Interviewer: What surface does the binder cover?

Designer: A helical face of a chemoreceptor zinc-binding domain-containing protein from Bacteroidota, where nonpolar patches lie among charged side chains. The binder is a nanobody, numbered sequentially along its chain. Every structure and binding outcome here comes from computation rather than measurement.

Interviewer: The target sequence is: MESKVYNISELQFEHRLWKSEMKIIIGELNVYQKWLGCMGQKSHSVEFQKKIEKFQNKFVIQKTHFDSFNDKINSRDNFINSLEKEQSKNVSKENITDHSNLRSDINYALKLYKELTADYKIFCESAEF

The starting nanobody is: QVQLVQSGGGLVQAGGSLRLSCAASVRPKLNEQDGWYRQAPGKQRELVADIDLRDAHLYADSGKGRFTISRDNAKNTVYLQMNRLKPEDTAVYYCHAGDYPLRNRQAWGQGTQVTVSS

Structure prediction before any mutation:
Amino acid sequence: MESKVYNISELQFEHRLWKSEMKIIIGELNVYQKWLGCMGQKSHSVEFQKKIEKFQNKFVIQKTHFDSFNDKINSRDNFINSLEKEQSKNVSKENITDHSNLRSDINYALKLYKELTADYKIFCESAEF
Amino acid sequence: QVQLVQSGGGLVQAGGSLRLSCAASVRPKLNEQDGWYRQAPGKQRELVADIDLRDAHLYADSGKGRFTISRDNAKNTVYLQMNRLKPEDTAVYYCHAGDYPLRNRQAWGQGTQVTVSS
């Protein structure tokens, strides 16, 4: 929406922040998957086992999304670094649009992740009874 | 409402190829993020390949260089081409389609067995 000129360092800084956040989320997902595996090994009702499988499948989808974002960020870093080598002062309009699209996609994925983890915490609390 | 119908699995010798298809039975706007996953007995479902709303591809290391995901939006179908198959690729393969921005329409295919004999 708003037209803003970004310099290379601003794009690189936001990429670093995103990578850090992706690393944290993927680490959390690995922990959640291990915990679900442990819960699934215990004797539980068929209904409970179905819920475990449903969360397991949702978590694998989430990991796919965040792994994809890491690949996109890495590709953008490679491109931005090549612009620095050529001593370019400005980033193209197309590249700024691509960055804004990626920001929108990441922010939406983060929202969905928070909703999923909230559902997961509720499920875990119910399972202790 | 939305059902994903898979085809193309079966038994194949090591080194062979298979092409899996996954078609949505009801259209038009189902998903912007499609993928193939597989599940061997006693294991959790794992990613094989994904294609996002902008046609960017992601491949799991196990099939990288051998597998290709593609999408035909006109036919509402996503494909997985699997080449140089190995016995370790034996699993039930599932397609997944999700309306990533809306999240309210996600579906898994029914699963298709792929068996790779040595």

How do they meet?

Designer: The binder's framework does much of the work, with Tyr37, Leu47 and Trp108 covering the target's Val60, Ile61 and Thr64. Binder Gln33 and Tyr100 rest on target His65, and binder Asp52 forms a salt bridge with target Lys72.

Interviewer: What's the predicted effect of E32R+R105H on binding?

Designer: Positive, and this mutant becomes the current lead. Neither position, in CDR1 and CDR3 respectively, touches the target steadily before or after, and binder Leu58 loses contact with target Thr64. The contacts don't explain the gain.

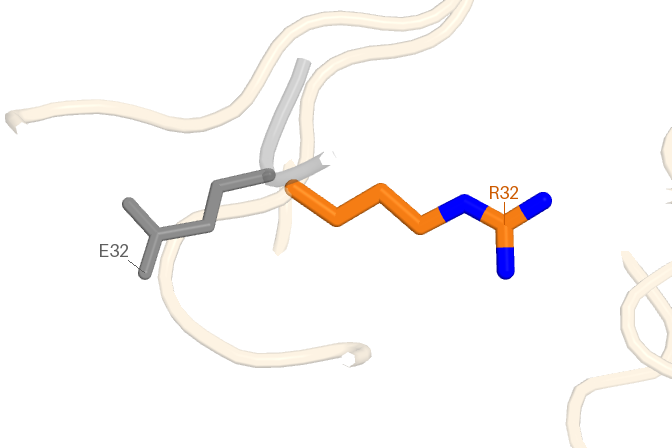
E32R, with no target residue near enough to draw; close-ups show old side chains in gray, new ones in orange and target residues in blue. Throughout, dashed lines are the polar contacts of just the one model drawn; the description keeps to bonds found in a majority of the models.

Interviewer: Does D52E+L102I leave binding intact?

Designer: No, it is predicted to impair it severely, with no reliable pose. In CDR2, Asp52 pairs with target Lys72, while CDR3's Leu102 only grazes target Tyr108. Glutamate keeps the charge but may be too long, though either change could be responsible.

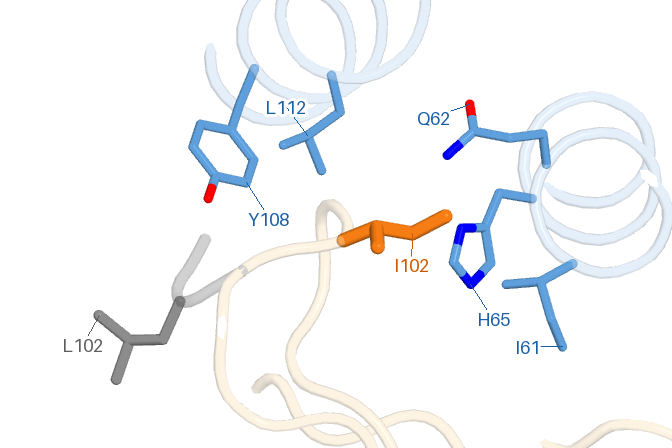
L102I laid onto the earlier pose, near target Ile61, Gln62, His65, Tyr108 and Leu112.

Interviewer: Consider Y100S+N104G. Does it raise, lower or preserve binding?

Designer: Raises it, by prediction, so both CDR3 changes carry forward. That is despite trading Tyr100's hydrogen bond to target His65, and its packing on His65 and Tyr108, for a serine's glancing contacts. Position 104 makes no steady contact either way. Smaller residues may let the loop settle more easily.

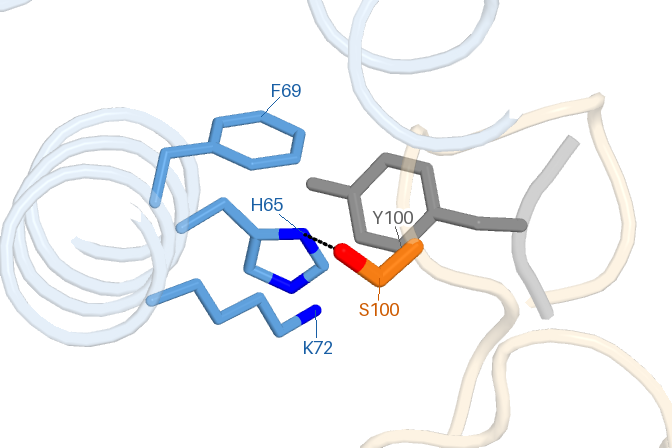
Y100S, with the old binder laid onto the new pose, near target His65, Phe69 and Lys72.

Interviewer: What's the expected effect of D52E+S100V?

Designer: Strongly negative, and no convincing pose emerges. In the current lead, Asp52 only brushes target Ser68 and Lys72, and Ser100 is just as lightly engaged, so lost contacts explain little. Glutamate at 52 is suspect again, but so is the branched, nonpolar valine.

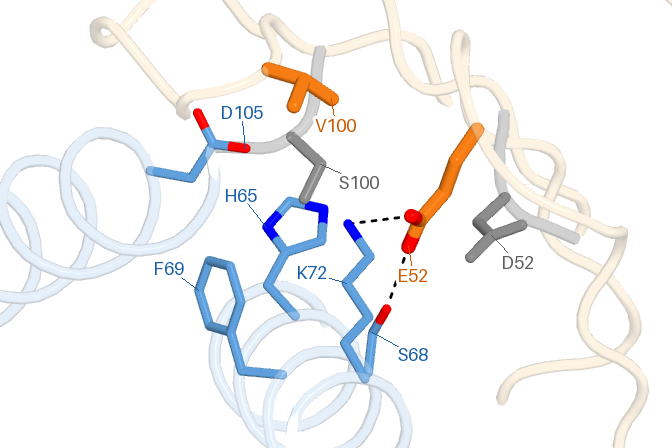
D52E+S100V, near target His65, Ser68, Phe69, Lys72 and Asp105.

Interviewer: Does Q33Y+P101G+R103D leave binding intact?

Designer: Yes, and the prediction improves greatly, making this the current lead. The pose shifts. Binder Pro101 and Arg103 previously lay against target Tyr108, with the arginine bridging to target Asp105. Now Gly101 hydrogen-bonds through its backbone to target Gln62, and Asp103 pairs with target Lys58. In CDR1, Tyr33 keeps the glutamine's packing on target His65 but not its hydrogen bond to Ser68.

Elsewhere, binder Arg32 takes up target Asp105 and Tyr108, and binder Gln39 replaces Arg45 as the partner of target Glu53. Glycine's flexibility plausibly lets CDR3 rearrange, but no single change can take the credit.

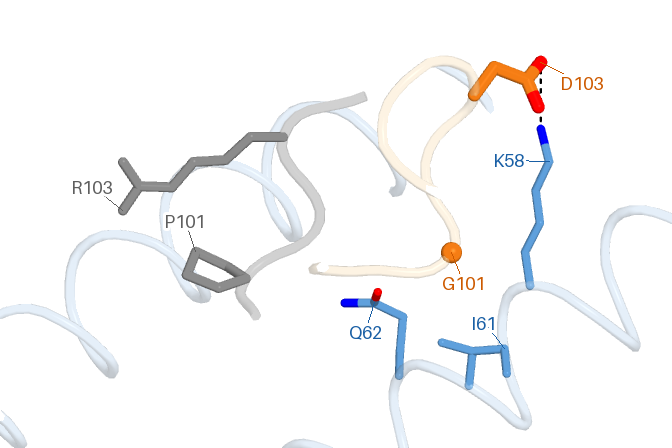
P101G+R103D, with the old binder laid onto the new pose, near target Lys58, Ile61 and Gln62.

Interviewer: Consider R32K+L102V. Is binding raised, lowered or preserved?

Designer: Lowered sharply, in the model. Lysine loses Arg32's salt bridge to target Asp105 and hardly reaches Tyr108. Valine leaves Leu102's patch of target Leu112, Glu115 and Leu116 for Phe55 and Asp119, and binder Gly101's backbone bond goes too. Keeping charge and nonpolar character isn't enough here, so reach and shape probably matter.

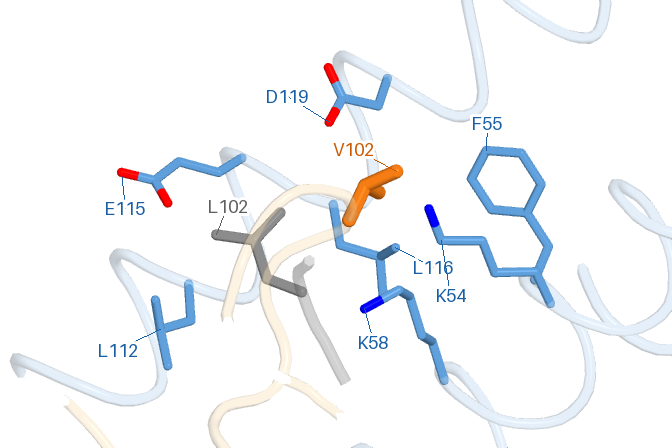
L102V, with target Phe55, Leu112, Glu115, Leu116 and Asp119 among its neighbours.

Interviewer: What does the prediction make of Y33T+Q106K?

Designer: It is heavily negative, with no settled pose. Threonine offers much less surface than Tyr33 to target His65. CDR3's Gln106 sits loosely by target Lys58 and Ile61, where another lysine might be repelled. Either could account for it.

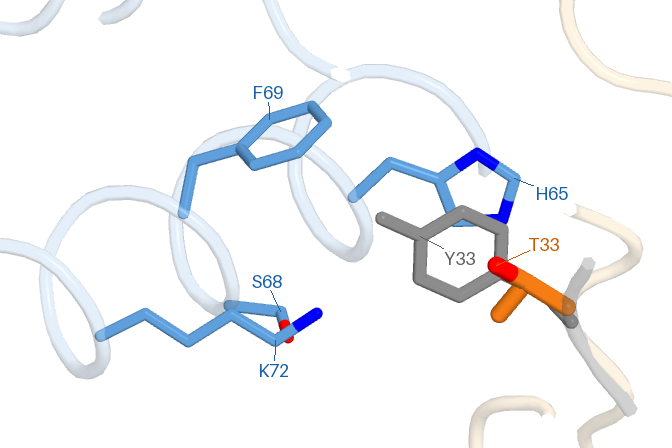
Y33T laid onto the earlier pose, near target His65, Ser68, Phe69 and Lys72.

Interviewer: Does binding survive L58I+D103P?

Designer: No, predicted binding falls steeply and the pose becomes uncertain. Proline cannot make Asp103's salt bridge to target Lys58, and it constrains the backbone. Isoleucine branches earlier than CDR2's Leu58, which may spoil the fit against target Thr64 and Ser68.

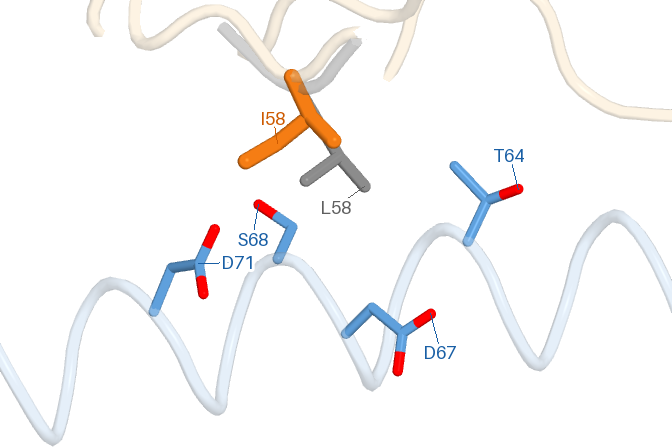
L58I laid onto the earlier pose, near target Thr64, Asp67, Ser68 and Asp71.

Interviewer: Consider D99K+H105F. Which way does binding move?

Designer: Far down, by prediction. CDR3's Asp99 and His105 both hydrogen-bond to target Tyr108, and the histidine also leans on target Leu112. Neither replacement holds any steady contact, and binder Arg32 loses its partners too, despite new framework contacts. Target Tyr108 seems to need well-placed polar groups, which a phenyl ring lacks.

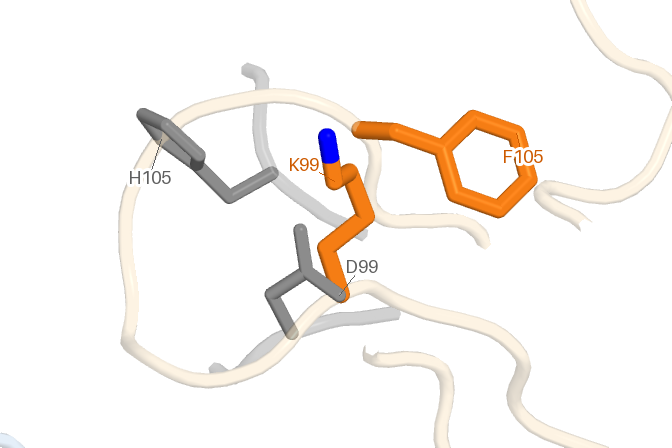
D99K+H105F, with the old binder laid onto the new pose and no target residue near enough to draw.

Interviewer: What's the computed effect of G101N+H105N?

Designer: Strongly negative, without a dependable pose. Gly101 bonds to target Gln62 through its backbone, and a side chain might disturb that approach. Asparagine at 105 can still hydrogen-bond, but lacks the histidine ring that meets target Leu112.

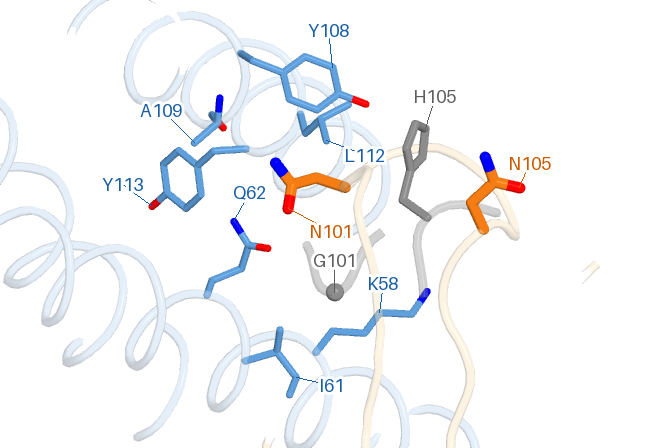
G101N+H105N laid onto the earlier pose, near target Lys58, Gln62, Tyr108 and Leu112.

Interviewer: Does R32T+D50S leave binding intact?

Designer: No, it is expected to impair it, though a pose remains. Threonine gives up Arg32's hold on target Asp105 and Tyr108, and in CDR2 serine only skims target Thr64, where Asp50 packs. Both are probably too short. Binder Ser100 bonds to target Gln62 in place of Gly101, which apparently doesn't compensate.

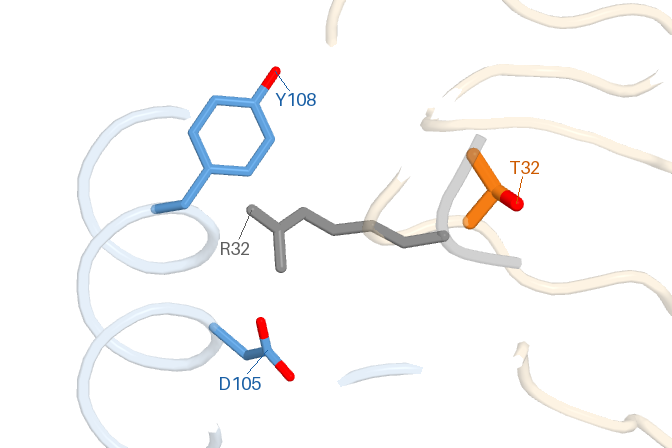
R32T, beside target Asp105 and Tyr108.

Interviewer: Consider D52S+L102D+Q106P. Does it raise, lower or preserve binding?

Designer: Lowers it drastically in the prediction, leaving no trustworthy pose. Serine removes the charge that pairs Asp52 with target Lys72. Aspartate at 102 brings a negative charge to target Leu112, Leu116 and Glu115, likely a poor match. Proline at the lightly engaged position 106 may also strain the loop.

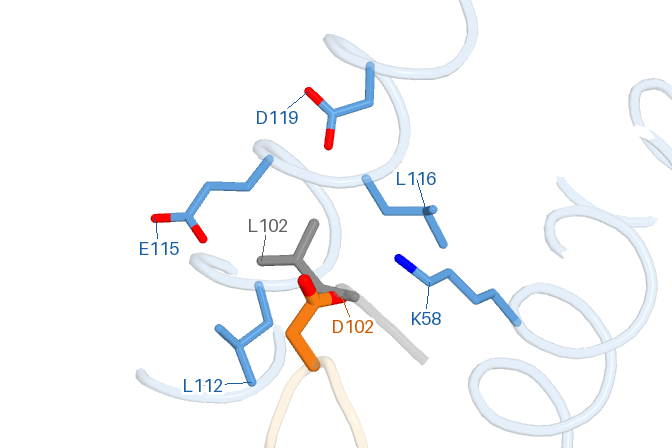
L102D, near target Lys58, Leu112, Glu115, Leu116 and Asp119.

Interviewer: What's the modelled effect of R32N+R54D?

Designer: Severely negative, and the binder finds no clear placement. Arg32 and CDR2's Arg54 both form salt bridges with target Asp105, and Arg54 also rests on target Asn101. This mutant removes both positive charges and adds a negative one, plausibly turning attraction into repulsion.

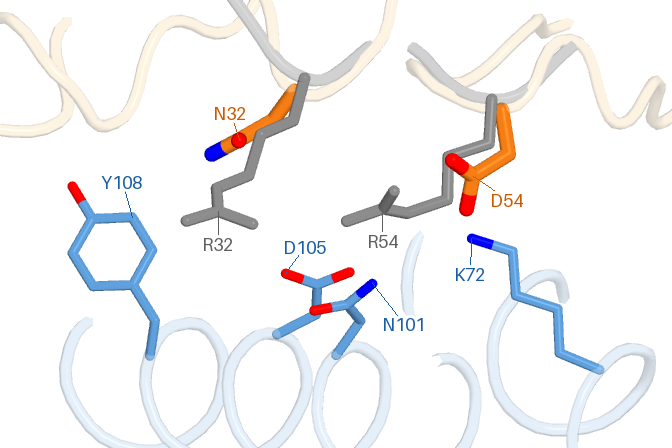
R32N+R54D laid onto the earlier pose, near target Lys72, Asn101, Asp105 and Tyr108.

Interviewer: Is binding intact with G98F+G101S?

Designer: No, it is predicted to suffer badly, with the pose unresolved. Gly98 in CDR3 just touches target His65, and Gly101 bonds to target Gln62. Side chains there may crowd the loop or restrict its backbone, but the two effects can't be separated.

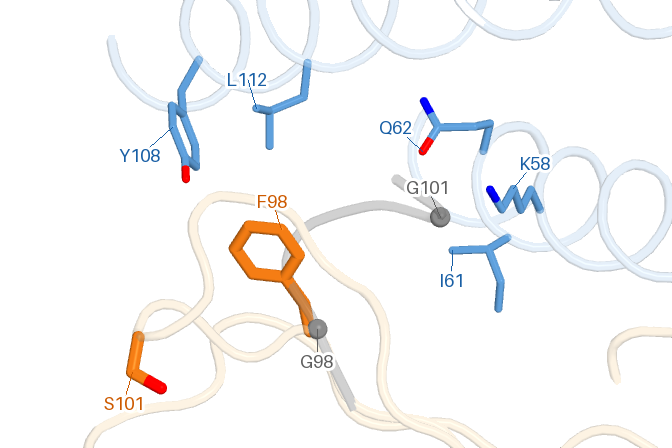
G98F+G101S laid onto the earlier pose, near target Lys58, Ile61, Gln62, Tyr108 and Leu112.

Interviewer: Consider R32N+H105N. Is binding up, down or unchanged?

Designer: Far down by computation, with no credible pose. Arg32 and His105 both engage target Tyr108, so two of its partners change at once. Asparagine also cannot reproduce the arginine's salt bridge to target Asp105, whether or not Arg54 remains.

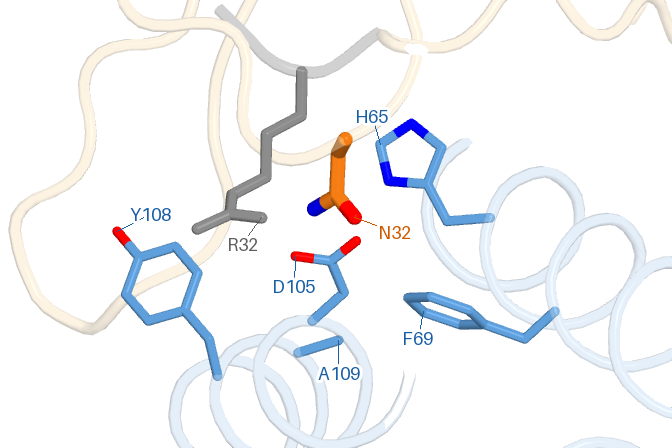
R32N laid onto the earlier pose, near target His65, Phe69, Asp105, Tyr108 and Ala109.

Interviewer: What's the predicted effect of Y33R+S100R?

Designer: Negative, even with new contacts. Arg33 keeps the packing on target His65 and adds a hydrogen bond to Ser68. Arg100 leaves the serine's spot on target Leu112 to engage Ser104, Asp105 and Tyr108. But binder Arg32 loses those last two, so the new arginine may simply displace an established partner.

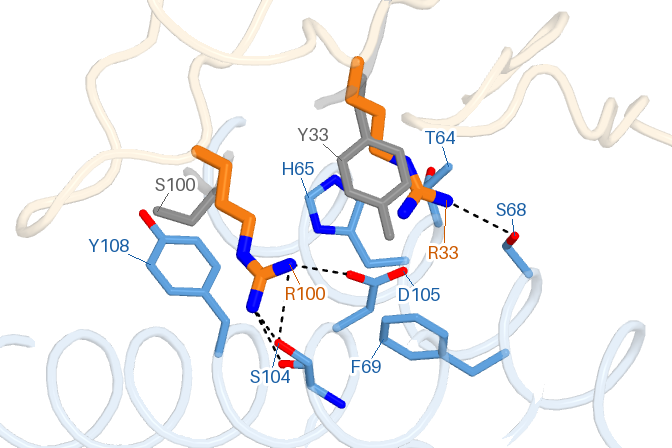
Y33R+S100R, with the old binder laid onto the new pose, near target His65, Ser68, Ser104, Asp105 and Tyr108.

Interviewer: Does Y33D+G98A+L102F leave binding intact?

Designer: No, the model has it greatly impaired, with no firm pose. Aspartate removes the ring lying on target His65, and alanine adds bulk close to that same residue. Phenylalanine may be too large for Leu102's place among target Leu112, Glu115 and Leu116. Any of them could contribute.

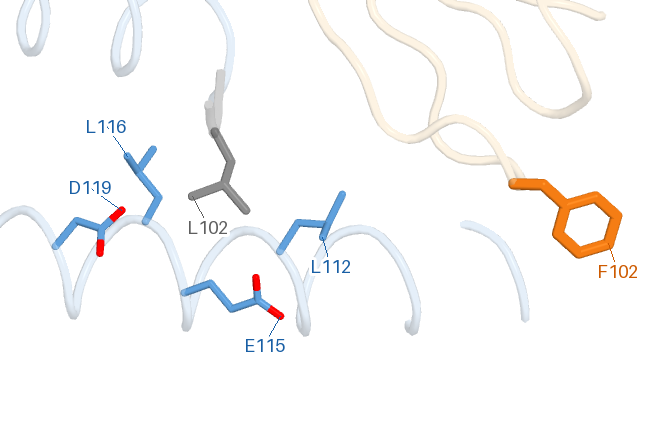
L102F laid onto the earlier pose, near target Leu112, Glu115, Leu116 and Asp119.

Interviewer: Which design comes out best overall?

Designer: The one carrying E32R+Q33Y+Y100S+P101G+R103D+N104G+R105H. It is predicted to bind far better than the start, with a confidently modelled interface.

Its sequence is: QVQLVQSGGGLVQAGGSLRLSCAASVRPKLNRYDGWYRQAPGKQRELVADIDLRDAHLYADSGKGRFTISRDNAKNTVYLQMNRLKPEDTAVYYCHAGDSGLDGHQAWGQGTQVTVSS

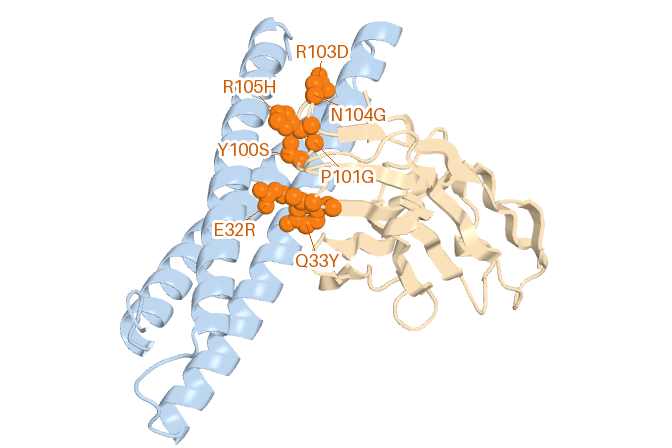
The whole final complex, with the target pale blue, the binder pale orange and side chains that differ from the start as orange spheres.

Interviewer: So what does this target want from a binder?

Designer: The predictions favor a framework that covers target Val60, Ile61 and Thr64, with matching charges around it: binder Arg32 and Arg54 for target Asp105, binder Asp52 for target Lys72, and binder Asp103 for target Lys58. They favor binder Tyr33 on target His65, and polar binder Asp99 and His105 around target Tyr108. CDR3 does best with a small residue at 100, glycines at 98 and 101, and a leucine at 102 for target Leu112 and Leu116.

They disfavor replacing Arg32, even with lysine, altering Asp52, bringing negative charge to the target's acidic residues, and adding bulk or proline to CDR3. Because every mutant combines changes, these preferences for individual positions remain inferences.